A minibinder for an archaeal pseudouridine synthase

The target is pseudouridine synthase from a Candidatus Bathyarchaeota archaeon, possibly a single domain of it: MIITDIQKIRSIANYQFGKGAGAILFDNNVKLVKSPATGRIRYIYDGLGNLIASIRSYDGLLALALEGGRRLLKSFPPLKLRVVVNDVAREYILRGNDVFSKFVVNADEYIRPGQEVIVIDKIDNLLAVGKSILAGYEMKYFKSGIAVKVRHHQESNLKS

Our starting binder has 92 residues: DDEEDEAEDQAALEGLTAEEREAAFGVLRALGFDPEDPDDFAGMTEDQLVPFLAFVVESLADQLDEASRRRVYRSLLARYLRIIRRHARRQQ

Co-folded model of the target and the binder:
């Protein structure tokens, strides 16, 4: 059986983020960039040149970019895959800083450590994407430390 | 020694007025930190503390003048850096 490159990345996303995530992340217009050294898929862009996700060489799973986070945020039910930060911490995160556990006011309790997650404010605006350090159920209650290691962050857009 | 640690942590704040301390502590609480609980800060690295405290004092621009914000920054840095270093030693 021959599996297309788009079917492969959709299968990875479905495994990683749940049924349907592959279709949410990767429509038929995505552009794939392969490593010249290995021929393996490395980067997945939308048709406008925005990075959706990359594939991690060490385990073959996806690392989200902001467009990937935006697509999941748009389609996933409330709270799913989300880490919600307090209002004062919002601007700190928009500077590209990591999410301290003390910033977290709510989180998807089913997040596992190491999982790609979406950092939002209280009104569901995307602030950043990155890797969870804590389980979702620990984040609000953990005494100290980093809850999410931020990889990509939104620009502050105080001007409209 | 816990008593010496508490005295040192409190001594870092002696250069602040009550107004300066309460304004700074208010921002820390709004961020989710209890300024009087060293365990809340023990998991920060030194490299994280500097931009965090810079952010805290920038948030005080409407409440405190620049000289006061500089005093707050120095005092909080001294306090929480000591806490972080103490916890790092205990992890070794």
């Amino acid at each position: 059986m021959i599996i297309t490159d788009i079917q492969k990345i959709r299968s990875i996303a479905n495994y990683q983020f749940g049924k349907g995530a592959g279709a949410i992340l990767f429509d038929n217009n995505v552009k794939l960039v392969k490593s010249p050294a290995t021929g393996r898929i490395r980067y997945i862009y939308d048709g406008l040149g925005n990075l959706i996700a990359s594939i991690r060489s060490y385990d073959g799973l996806l690392a989200l970019a902001l467009e990937g986070g935006r697509r999941l945020l748009k389609s996933f039910p409330p709270l799913k895959l989300r880490v919600v930060v307090n209002d004062v911490a919002r601007e700190y995160i928009l500077r590209g800083n990591d999410v301290f556990s003390k910033f977290v006011v709510n989180a998807d309790e089913y997040i596992r450590p190491g999982q790609e997650v979406i950092v939002i404010d209280k009104i569901d605006n995307l602030l950043a994407v990155g890797k969870s350090i804590l389980a979702g159920y620990e984040m609000k209650y953990f005494k100290s430390g980093i809850a999410v290691k931020v990889r990509h962050h939104q620009e502050s857009n105080l001007k409209s | 020694d816990d008593e010496e640690d508490e005295a040192e942590d409190q001594a870092a704040l002696e250069g602040l007025t009550a107004e300066e301390r309460e304004a700074a502590f208010g921002v820390l609480r709004a961020l989710g930190f209890d300024p009087e609980d060293p365990d809340d800060f023990a998991g920060m690295t030194e490299d994280q503390l500097v931009p965090f405290l810079a952010f805290v004092v920038e948030s005080l621009a409407d409440q405190l003048d620049e000289a006061s914000r500089r005093r707050v920054y120095r005092s909080l840095l001294a306090r929480y850096l000591r806490i972080i270093r103490r916890h790092a030693r205990r992890q070794q």

Let's look at the site. The target presents V88, A89, E91, Y92, R95, K102 and F103 on helices, and N86, F100, K143, S144 and I146 on loops. The binder meets them with helix 2, helix 3 and the loop in between. Every residue I mention from 86 upward is the target's, and every lower number is the binder's.

All the structures and binding effects here are computed, and nothing has been measured. We compare each design with the parent, meaning the best design so far.

1. We begin with D40->R and E58->M, and the predicted effect is strongly negative. In the parent, loop residue D40 forms salt bridges with K102 and K143, while E58 on helix 3 pairs with R95. The mutant cannot be placed reliably, plausibly because both acids are gone and an arginine now faces lysines.

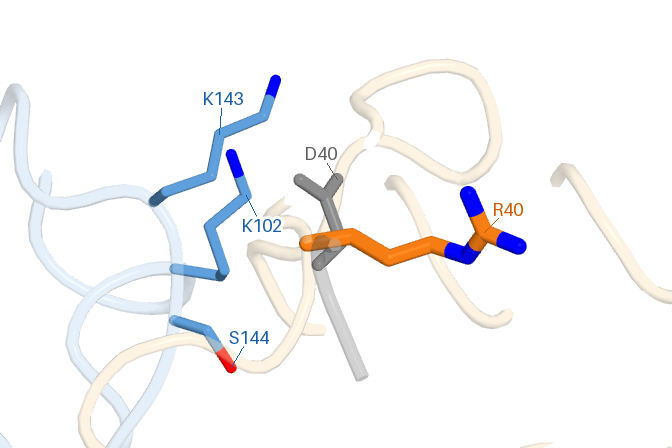
D40->R overlaid on the parent's pose near K102, K143 and S144, with the old side chain gray, the new one orange and target residues blue. These views use one predicted model apiece and draw its polar contacts as dashes; some don't hold up in repeat predictions, and the text doesn't count them.

2. For L31->H with F55->Y, the prediction is also strongly negative. L31 on helix 2 nestles against V88, A89 and F103, and F55 on helix 3 lies against E91, Y92 and R95. Both mutations add polarity to greasy contacts, which may be why no convincing complex emerges.

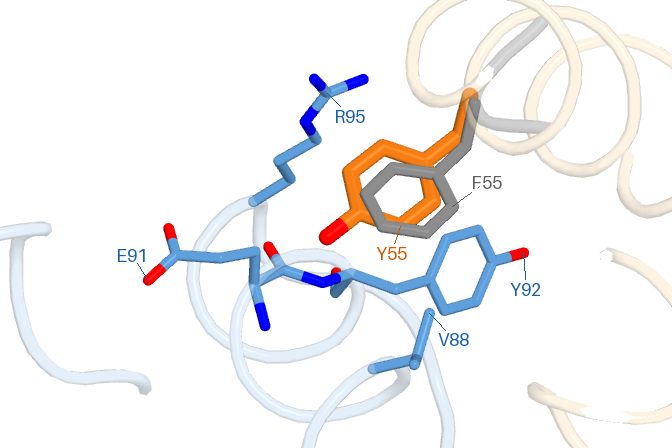
F55->Y overlaid on the parent's pose beside V88, E91, Y92 and R95.

3. Next come F41->K, Q48->Y and F55->Y, with a large negative predicted effect. F41 only grazes S144, whereas Q48 rests on F100 and I146. Tyrosine might crowd that spot or disturb position 55, but the binding mode is too uncertain to tell.

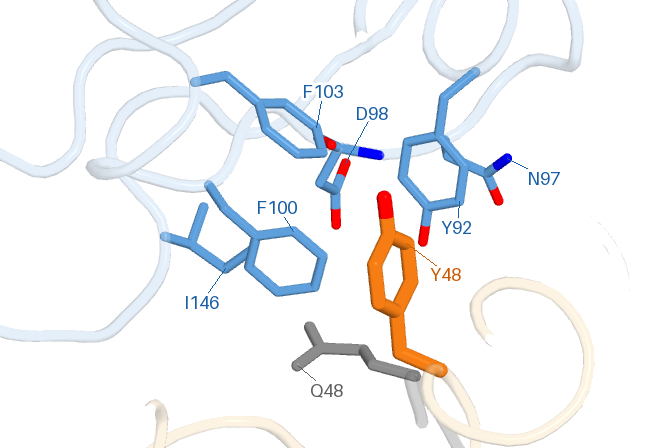
Q48->Y overlaid on the parent's pose near Y92, F100 and I146.

4. Combining L31->R and A42->I is sharply negative in the prediction. The model finds no dependable arrangement. A42 hardly reaches S144, so the likelier cause is putting a charge into L31's hydrophobic niche.

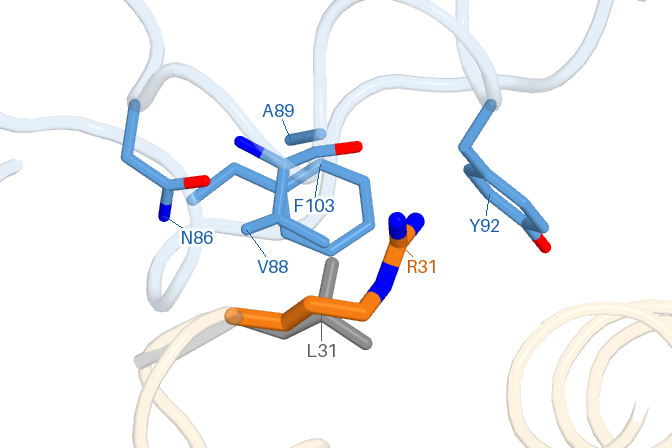
L31->R overlaid on the parent's pose among V88, A89 and F103.

5. With G32->Q and F33->L, the predicted effect is very negative, and the binder's position is unresolved. In the parent's loop, G32 skims N86 and K102, and F33 lies across F100, K102 and F103. Glycine may permit a turn that glutamine resists, though this pair cannot separate the two mutations.

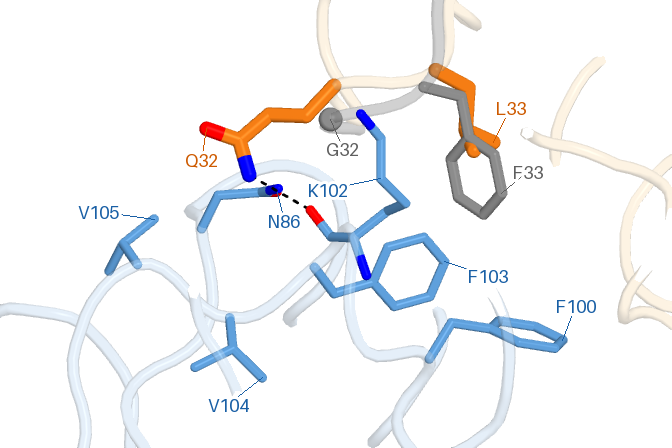
G32->Q and F33->L with N86, F100, K102 and F103.

6. Now take V57->A and S59->Y, both on helix 3. The predicted effect is positive. Position 57 stays clear of the target, but tyrosine reaches V88, which serine did not. Covering that hydrophobic side chain plausibly outweighs the loop's loss of contacts from D39 to K143 and from D39 and D40 to S144. This becomes the parent.

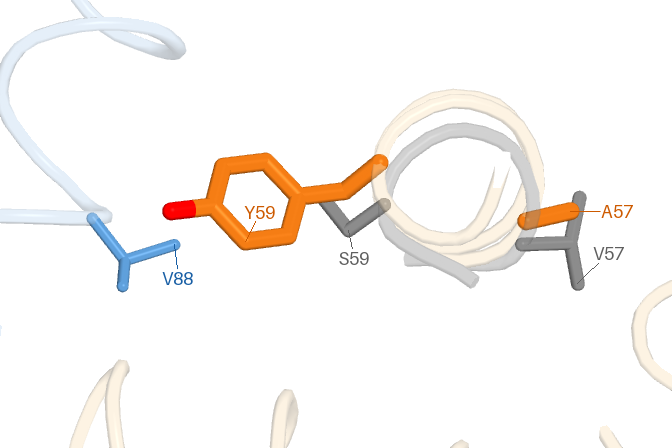
S59->Y and V57->A, shown with V88.

7. E22->A, M44->L and A54->R together have a positive predicted effect. Positions 22 and 54 make no lasting target contact before or after, and leucine takes over methionine's place against F100. Elsewhere, G43 gains a backbone hydrogen bond to S144 and Q48 settles against I146. The loop may sit better, but no single mutation can claim the credit. We carry all three forward.

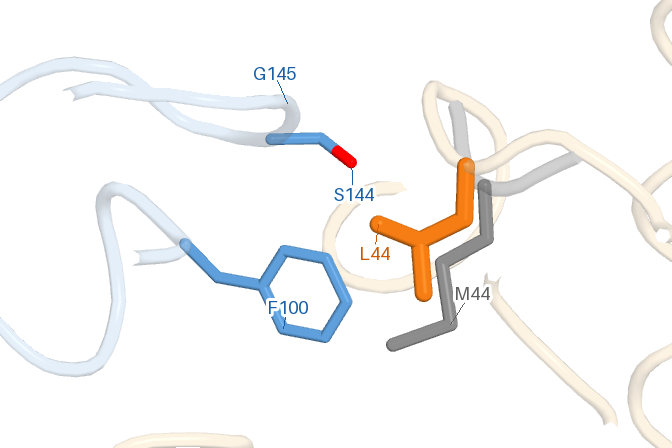
M44->L beside F100, S144 and G145.

8. The pair L31->V and F33->I comes out strongly negative in the prediction. Valine keeps leucine's partners, including the backbone hydrogen bond to N86. Isoleucine touches K102 but gives up F100 and F103, and D40 loses its bridge to K143. Side chains branched close to the backbone may fit poorly here.

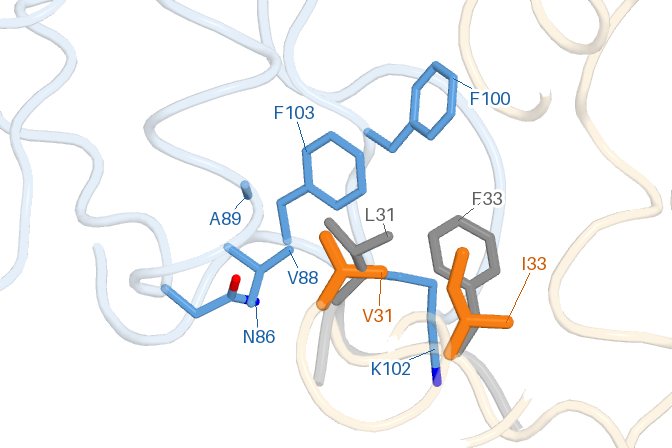
L31->V and F33->I among N86, V88, F100, K102 and F103.

9. A30->P plus D39->Y gives a markedly negative predicted effect. Proline retains alanine's backbone bond to N86 but leaves V88, and it may distort helix 2. Tyrosine abandons D39's contact with K143, while the D37 and D40 bridges to that lysine and the G43 bond to S144 also disappear.

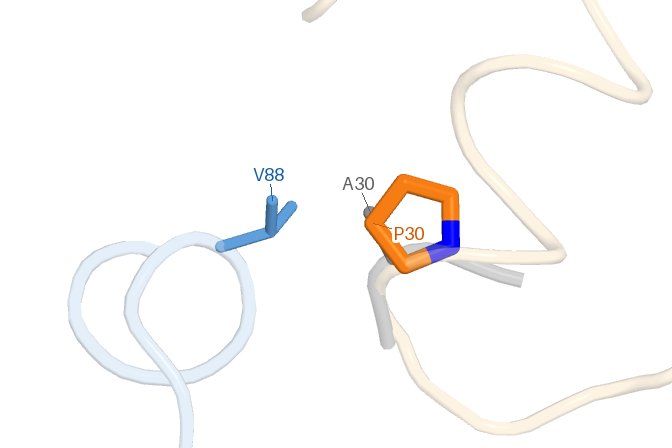
A30->P next to V88.

10. What about A30->K with F55->M? The predicted effect is heavily negative. Lysine touches V88 but loses the backbone bond to N86. Methionine stays against E91, Y92 and R95 but no longer reaches V88, suggesting that a flexible chain covers less than the ring. Y59 gains a hydrogen bond to V88's backbone, while the loop's D40–K143 and G43–S144 links break.

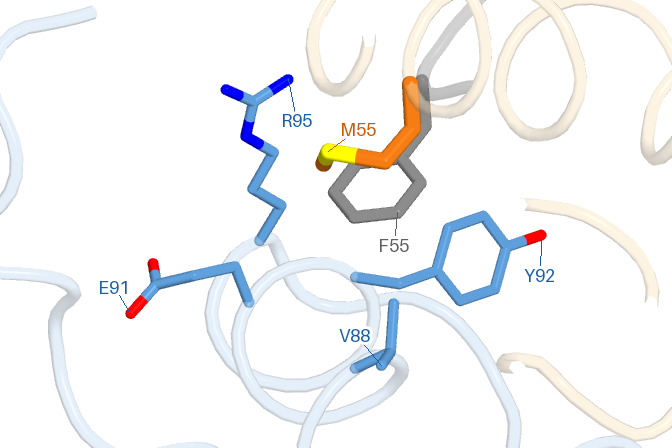
F55->M against V88, E91, Y92 and R95.

11. For P51->Y, F55->L and Y59->V, the prediction is deeply negative. P51 only brushes Y92 and N97, while F55 and Y59 both cover V88. Trading those rings for smaller side chains may strip helix 3 of its footing, although there is no trustworthy complex to inspect.

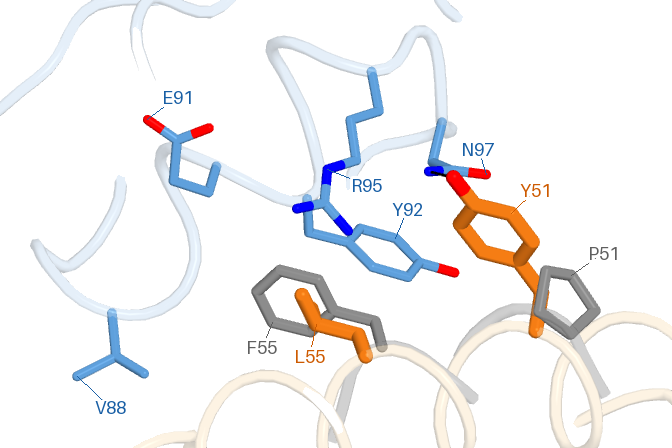
F55->L and P51->Y with V88, Y92, R95 and N97.

12. Here F33->L is paired with Q48->N, and the predicted effect is positive. Leucine keeps K102 but releases F100 and F103, and the shorter asparagine barely reaches F100 and I146. The D37 and D40 bridges to K143 go too, as does the G43–S144 bond. These contacts don't explain the gain. They do suggest that losing F33's ring was not the whole problem in designs 5 and 8. This is our new parent.

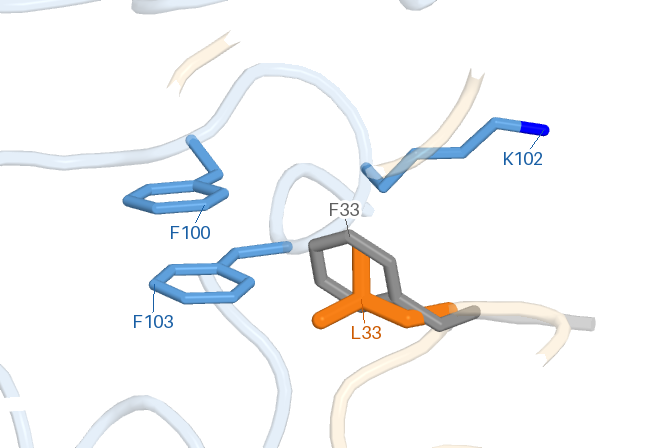
F33->L near F100, K102 and F103.

13. G43->F and F55->Y yield a strongly negative predicted effect. Where glycine scarcely touched the target, phenylalanine lies on F100, and its backbone bonds to S144. Y55 forms hydrogen bonds to the backbone of V88 and Y92. But the binder shifts, L44 leaves F100 and position 55 stops packing against V88, so the new contacts may come at the expense of fit.

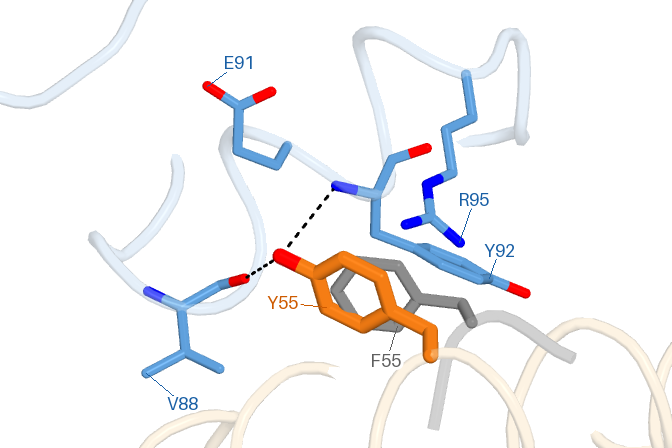
F55->Y beside V88, E91, Y92 and R95.

14. The predicted effect of A30->I with E58->W is negative by a wide margin. Isoleucine, like alanine, contacts V88. Tryptophan leans on R95 and reaches the target's tail, touching L158 and S160 and hydrogen bonding to K159's backbone. G43, N48 and F52 also gain contacts. Perhaps none of this repays losing the salt bridge to R95.

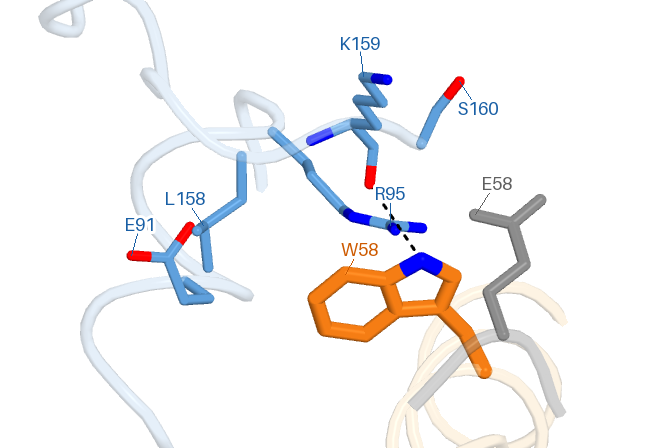
E58->W with R95, L158, K159 and S160.

15. F52->H and E58->P, both on helix 3, are predicted to be strongly negative. No reliable placement results. Histidine is a more polar partner for Y92 than phenylalanine, and proline both removes the bridge to R95 and tends to break helices.

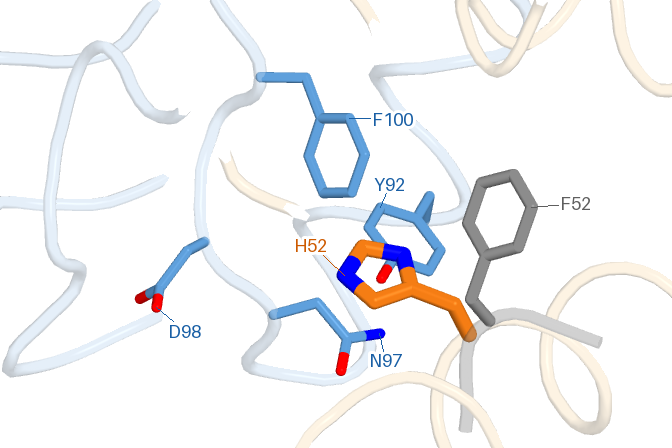
F52->H overlaid on the parent's pose near Y92, N97 and F100.

16. Making D40->A, R54->K and F55->L has a large negative predicted effect, with no well-defined complex. R54 only skirts R95, so that conservative swap seems the least likely cause. Alanine cannot keep D40's bridge to K102, and leucine offers less surface than F55's ring.

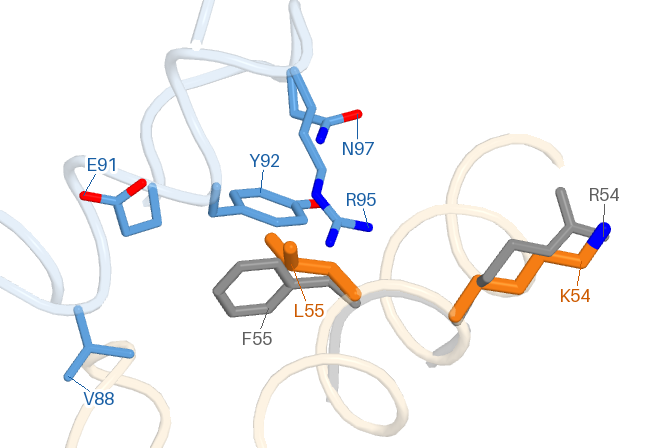
F55->L and R54->K overlaid on the parent's pose near E91, Y92 and R95.

The best overall is design 12, which carries E22->A, F33->L, M44->L, Q48->N, A54->R, V57->A and S59->Y. Its predicted effect relative to the start is strongly positive, and its interface is modelled with confidence.

Here is its sequence: DDEEDEAEDQAALEGLTAEERAAAFGVLRALGLDPEDPDDFAGLTEDNLVPFLRFVAEYLADQLDEASRRRVYRSLLARYLRIIRRHARRQQ

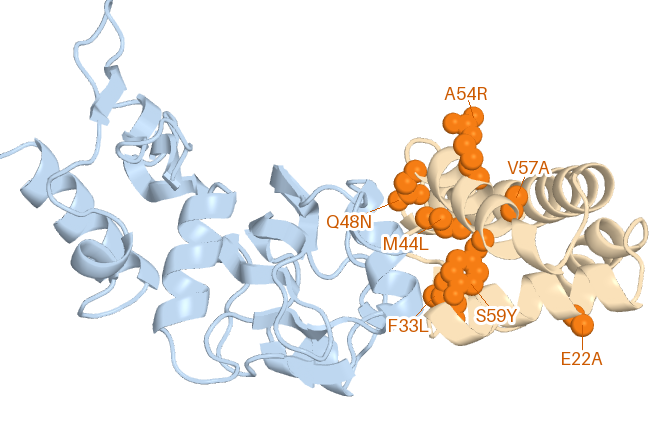
The final complex, with the target pale blue, the binder pale orange and the side chains that differ from the start as orange spheres.

So what does this target want? Since mutations always came in groups, these are inferences. The predictions favor hydrophobic cover for the target's V88, A89, Y92 and F103: a small A30, leucine at 31, and aromatic rings at 52, 55 and 59. Position 55 has the most evidence, as every design replacing its phenylalanine fares far worse. In the loop, leucines suit position 33 against K102 and position 44 against F100.

The predictions also favor acids facing the target's positive charges, D40 for K102 and E58 for R95, while links to K143 and S144 appear dispensable. They argue against polar or shorter residues at 31, bulk at 30, prolines at these helical contacts, and trading the two remaining salt bridges for extra surface.